User: The target is a DUF86 domain-containing protein from Acetobacteraceae, or possibly one domain of it: MTRAPRDDVALLRDILKSAEAALRFAEGLDERAFLASELHQQAIIRAIGIVGEAAWRMTPGFKAAHADVPWQAMAGMRHRIVHDYADVDLDLVWRVVVHELPPLVSRLRPLVPRDESA

The starting design is a 91-residue minibinder: MSKLDKKKKELKDLIEKAMERVKKGKGEIDEDDEDFFKSGETLLKALKKSKSSKEVKRVLRGFRFTVFVYFSDSKDPEDIKLEKQVEKMEQ

Backbone model:
């Protein structure tokens, strides 16, 4: 079994950390509360941005080894979130956090190497 | 034809249909279209190698996410139909 390149593992950890942070930021909110809170909006948008950026930077080899993961669509999220110059699609942001991040985290978490075991 | 083989064929046909639809609808290919084509091709390769229901379900979930990102705000009836087909298949 070939170990993932060091940068890919760090990127994967960044994705998980940021996706899990977005889920925590959304805890206890409904969509109405989210739309009324610029603080939660900005925190969640930044977290999703990090997910997309890290997915974009993943090496072709790692993406090919886990081809069921939608790496390119994850990278494309940032383009879809920002509709117009500085305009943000908050409905899309909310749907990503509530409906798309949980299964994504579940798929990605097993991919983190367990290098502390021998 | 096994149940797994039927599901793989159904998903393959749906991914290819989605890619063809995006390709035919464009005079110029933008970055979102390129991401969709790359995602579709990658998912088809993963699907071809899938040998279990679990692996096929992983591909289906990746495709659903891809369709969500690409078609999320579309009002085109054919895009909405595609999204519904993907959702139905996941059930």
């Amino acid at each position: 079994m070939t170990r993932a390149p060091r940068d890919d593992v760090a990127l994967l950890r960044d994705i998980l950390k940021s996706a899990e942070a977005a889920l925590r930021f959304a805890e206890g909110l409904d969509e109405r509360a989210f739309l009324a809170s610029e603080l939660h909006q900005q925190a969640i948008i930044r977290a999703i941005g990090i997910v997309g950026e890290a997915a974009w930077r993943m090496t072709p080899g790692f993406k090919a080894a886990h081809a069921d993961v939608p790496w390119q669509a994850m990278a494309g999220m940032r383009h879809r979130i920002v509709h117009d110059y500085a305009d943000v699609d908050l409905d899309l942001v909310w749907r990503v956090v509530v409906h798309e991040l949980p299964p994504l985290v579940s798929r990605l978490r097993p991919l983190v190497p367990r290098d502390e075991s021998a | 034809m096994s149940k797994l083989d039927k599901k793989k064929k159904e998903l393959k046909d749906l991914i290819e249909k989605a890619m063809e639809r995006v390709k035919k609808g464009k005079g110029e290919i933008d970055e979102d279209d390129e991401d969709f084509f790359k995602s579709g091709e990658t998912l088809l390769k993963a699907l071809k190698k899938s040998k279990s229901s679990k692996e096929v379900k992983r591909v289906l979930r990746g495709f659903r996410f891809t369709v969500f990102v690409y078609f999320s705000d579309s009002k085109d009836p054919e895009d909405i139909k595609l999204e519904k087909q993907v959702e139905k298949m996941e059930q």

What is the site like?

Reply: It is mostly helical. The target's P70, A73, M74, M77, L92 and V96 form a nonpolar patch, bordered by charged D68, R80, R95, E100 and R107. The binder covers it with helix 3, with helix 2 alongside. All structures and binding effects here are computed, not measured, and may be mistaken.

User: What happens with the binder swaps D35N, T66H, Y70A and D73S? T66 rests on target A73, while the others only graze the target around Q72 and R80.

Reply: Predicted affinity decreases sharply, and no reliable complex emerges. No single swap can be blamed. The starting sequence remains the working design.

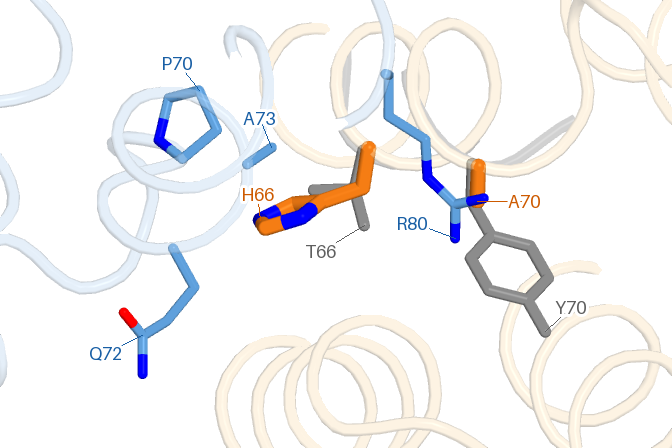
T66H and Y70A near target P70, Q72, A73 and R80, with old side chains gray, new ones orange and target residues blue. These views use one predicted model apiece and draw its polar contacts as dashes; the description keeps to bonds found in a majority of the models.

User: And V69H? The valine sits against target A73 and M77, and its backbone hydrogen-bonds to R80.

Reply: This mutant shows a large decrease in predicted affinity and has no dependable pose. A polar ring probably suits that greasy spot poorly.

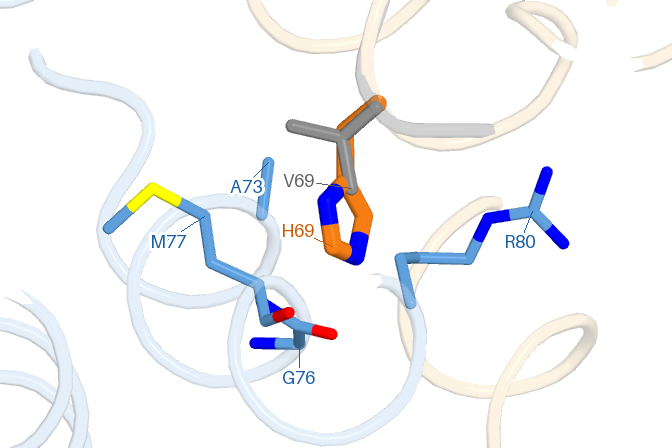
V69H, overlaid on the earlier pose, beside target A73, M77 and R80.

User: Suppose R58G, F65H, V69I and D73E come together. R58 meets target D68 and R107, F65 lies among P70, A73, M74, M77 and E100, V69 covers A73 and M77, and D73 skims R80.

Reply: Predicted affinity decreases steeply, leaving the placement uncertain. Giving up the nonpolar ring of F65 is a plausible cause, but it isn't isolated.

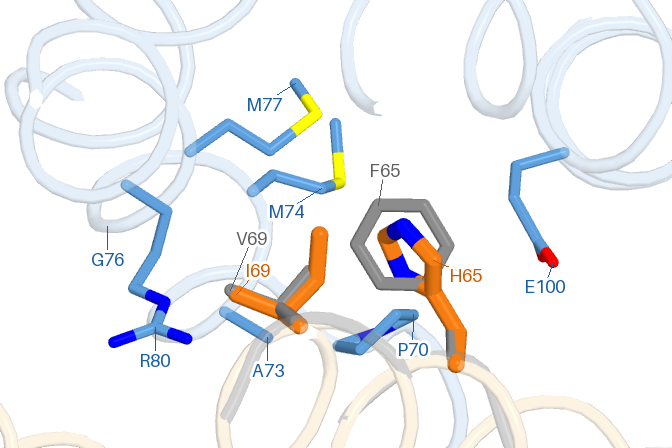
F65H and V69I, overlaid on the earlier pose, near target P70, A73, M74 and M77.

User: What about F68L? The phenylalanine contacts target L92, R95, V96 and E100.

Reply: Predicted affinity increases greatly, making this the working design. Leucine keeps the same partners. Elsewhere, binder D35 reaches target Q72, R64 hydrogen-bonds to the backbone of target H99, and E83 forms a salt bridge with target R95, though F65 loses target A73. The smaller side chain may let the binder settle more comfortably.

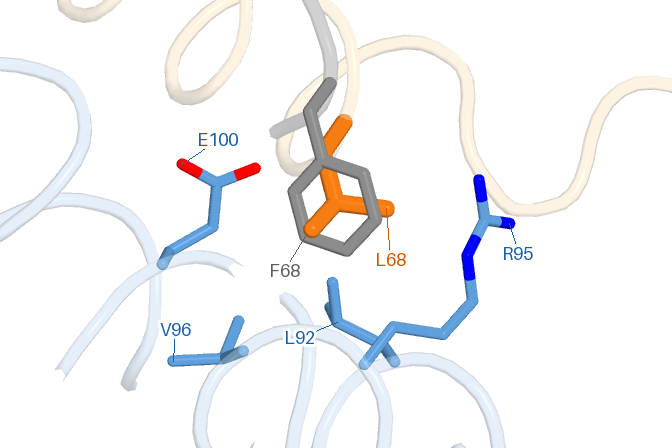
F68L against target L92, R95, V96 and E100.

User: How does a mutant with R61N, T66H, S72G and D73S fare? In the working design, R61 grazes target E100 and P103, T66 grazes P70 and A73, S72 touches L92, and D73 pairs with R80.

Reply: It brings an increase in predicted affinity, and all four swaps carry forward. H66 nestles against target P70, Q72 and A73, the G72 backbone hydrogen-bonds to R95, and S73 to D89, while N61 stays peripheral. The histidine may fill spare room, but credit belongs to the group. T66H and D73S were also in the first mutant, so context evidently matters.

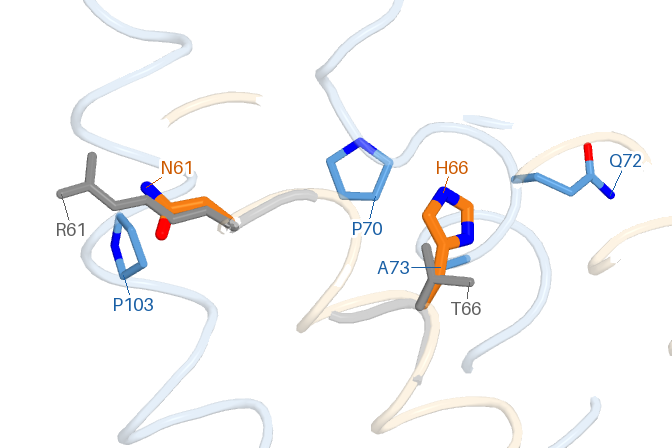
T66H and R61N with target P70, Q72, A73 and P103.

User: Take V59T, H66A, G72S and E87R. V59 brushes target D68, H66 and G72 have the contacts just described, and E87 has no lasting partner.

Reply: Predicted affinity decreases, so the working design stays. A66 hardly reaches target A73, S72 lacks the bond to R95, and R87 brings positive charge near R95. Binder S73 also loses target D89. Weaker packing and hydrogen bonding could explain it.

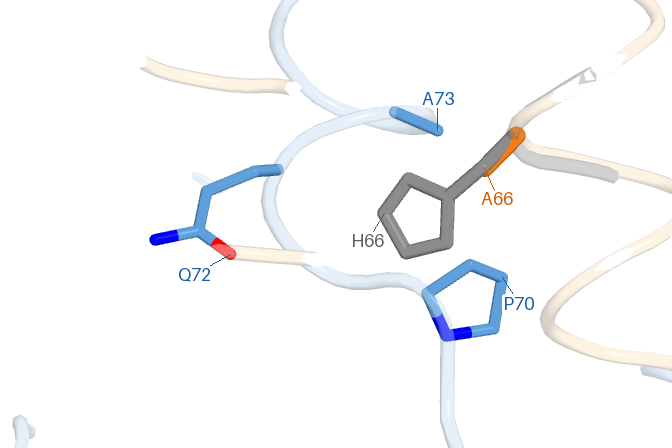
H66A beside target P70, Q72 and A73.

User: What does E87R do alone, replacing that unpartnered glutamate?

Reply: Predicted affinity is essentially unchanged, and the swap isn't kept. The arginine again nears target R95, so that repulsion alone is unlikely to explain the previous decrease.

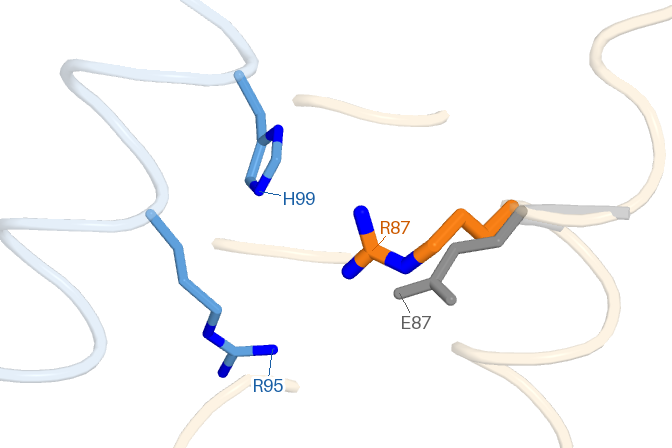
E87R near target R95 and H99.

User: How about V69M, where valine touches target A73, M77 and R80?

Reply: Predicted affinity holds about level, so valine stays. Methionine keeps those partners, reaches target L92 and makes a backbone hydrogen bond to R80. Unlike histidine, a flexible nonpolar chain seems to fit, though the extra contacts bring no clear gain.

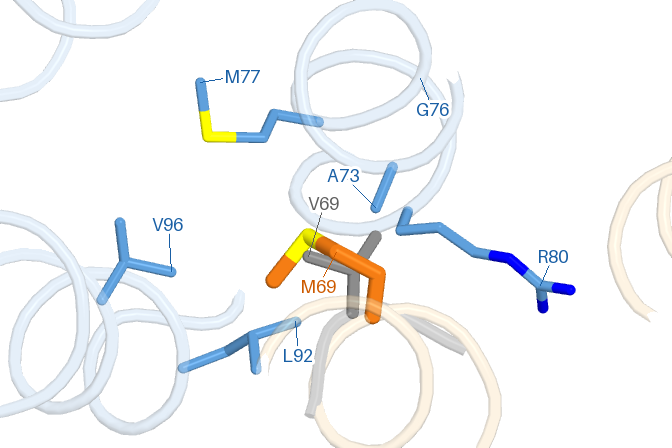
V69M among target A73, M77, R80 and L92.

User: And R58N? The arginine lies against target D68 and the similarly charged R107.

Reply: There is little change in predicted affinity, and R58 remains. Asparagine retains target D68 and leaves R107. Relief from repulsion may offset the lost packing, or neither may matter much.

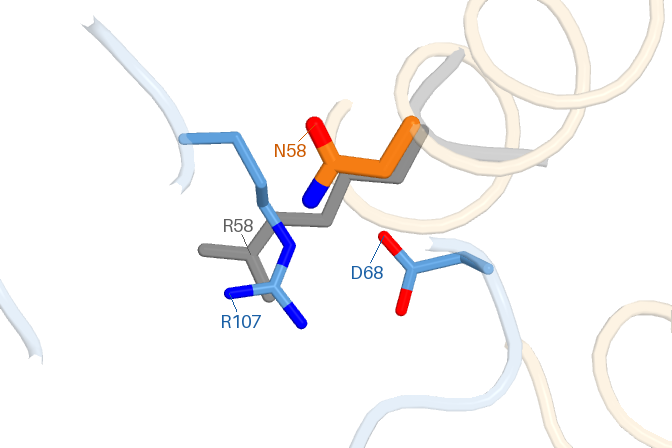
R58N with target D68 and R107.

User: Binder D32 has a salt bridge with target R80. What does D32S do?

Reply: Predicted affinity stays much the same, as does the working design. Serine scarcely touches target R80, suggesting the bridge contributes little.

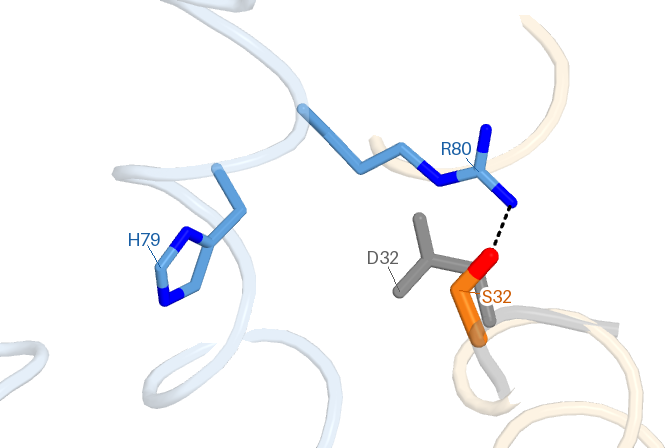
D32S near target H79 and R80.

User: What if D32Y replaces that same bridging aspartate?

Reply: Here predicted affinity decreases. Tyrosine leans on target H79, while binder V69 picks up target G76 and S73 bonds to target R80. Since serine gives up the bridge harmlessly, the ring's bulk is the likelier problem.

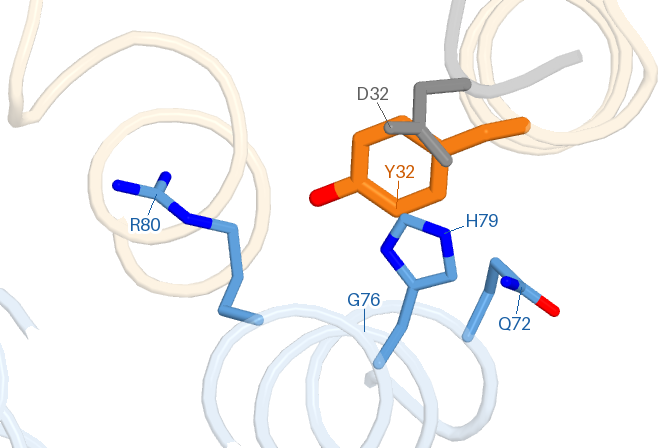
D32Y beside target G76, H79 and R80.

User: What comes of F65R? The phenylalanine is surrounded by target P70, A73, M74, M77 and E100.

Reply: A large decrease in predicted affinity follows, with no trustworthy pose. Although target E100 is nearby, the pocket is mostly nonpolar, and burying a charge there is probably costly. That also fits the result for the mutant containing F65H.

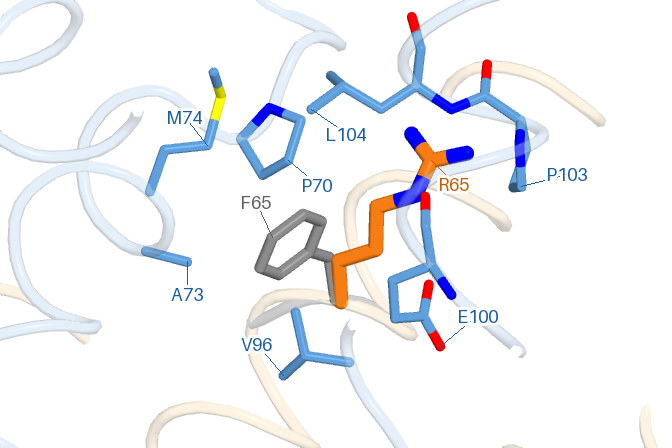
F65R, overlaid on the earlier pose, among target P70, A73, M74 and E100.

User: And G62V, at a glycine that only just meets target D68 and P70?

Reply: Predicted affinity decreases heavily. Valine presses on both residues, but binder T42 loses target A67, and R58 loses target D68 and R107. The added side chain seems to wedge the surfaces apart.

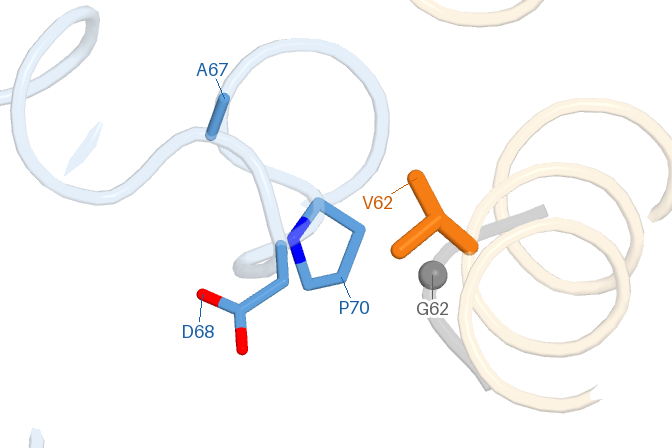
G62V against target A67, D68 and P70.

User: Consider D32Y, A46L, L68F and Y70Q together. D32 pairs with target R80, A46 grazes A67, L68 contacts L92, R95, V96 and E100, and Y70 brushes R80.

Reply: For this mutant, predicted affinity decreases. Y32 touches target G76 and H79, L46 touches A67 and D68, Q70 hydrogen-bonds to R80, and F68 keeps leucine's partners. However, binder H66 loses its packing and D35 its hydrogen bond with target Q72, and T42 loses target A67. Earlier single swaps make Y32 and F68 both suspects.

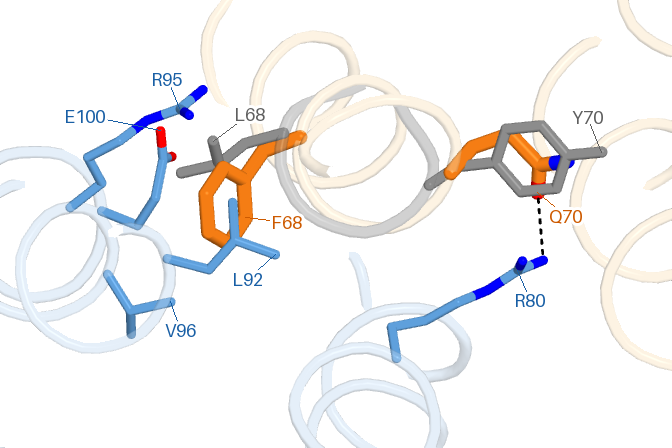
L68F and Y70Q with target R80, L92, R95, V96 and E100.

User: What about G62L, at the glycine facing target D68 and P70?

Reply: The decrease in predicted affinity is severe, and no convincing complex forms. Together with valine, this suggests there is too little room for a bulky side chain.

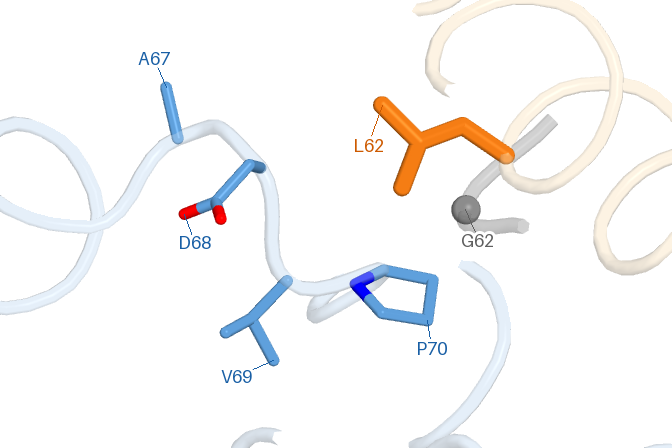
G62L, overlaid on the earlier pose, near target A67, D68 and P70.

User: How do G40L, V69M, Y70F and E83L combine? G40 has no regular partner, V69 covers target A73, M77 and R80, Y70 skims R80, and E83 bridges to R95.

Reply: Predicted affinity decreases sharply, without a settled pose. V69M is tolerated alone, which points to the other swaps or the combination. Leucine at 40 might disturb the binder's fold, and leucine at 83 cannot form the salt bridge.

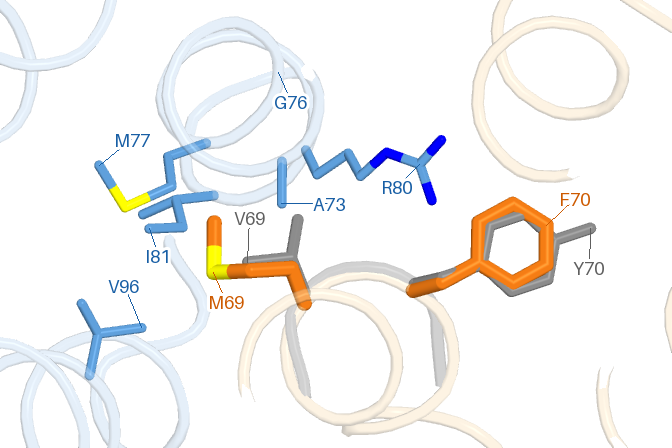
V69M and Y70F, overlaid on the earlier pose, near target A73, M77 and R80.

User: And S39L, L68K, Y70F and G72E? S39 grazes target Q72, Y70 grazes R80, L68 sits on L92, R95, V96 and E100, and the G72 backbone bonds to R95.

Reply: Predicted affinity again decreases greatly, and the binder cannot be placed with confidence. Lysine against target L92 and V96 is one likely cost, though the swaps can't be separated.

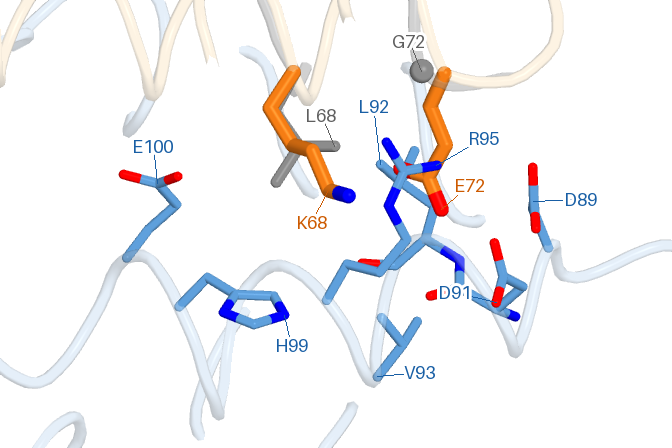
L68K and G72E, overlaid on the earlier pose, near target D89, L92, R95 and E100.

User: Which design comes out best overall?

Reply: The working design, carrying R61N, T66H, F68L, S72G and D73S. Its modelled interface is confident, and its predicted affinity is far above the start's.

Its sequence is: MSKLDKKKKELKDLIEKAMERVKKGKGEIDEDDEDFFKSGETLLKALKKSKSSKEVKRVLNGFRFHVLVYFGSSKDPEDIKLEKQVEKMEQ

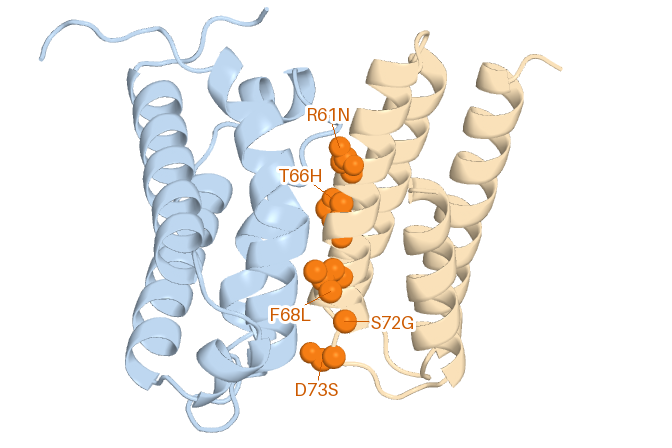
The final complex, with the target pale blue, the binder pale orange and side chains that differ from the start as orange spheres.

User: So what does this target want from a binder?

Reply: The predictions favor a closely fitting nonpolar core on helix 3. That means phenylalanine at 65 against target P70, A73, M74 and M77, leucine rather than phenylalanine at 68 against target L92 and V96, and valine or methionine at 69 over target A73 and M77. Glycine is favored at 62, where the target comes close.

Around that core, binder H66, G72 and S73 are supported as part of a group, meeting target Q72, R95 and D89 respectively. Binder R64 and E83 form salt bridges with target E100 and R95, though neither is tested alone. Positions 32, 58 and 87 each tolerate a change of charge.

The predictions argue against charge at 65, histidine at 69, and bulk at 62 or 32. Extra contacts alone do not ensure higher predicted affinity, especially when they displace existing ones.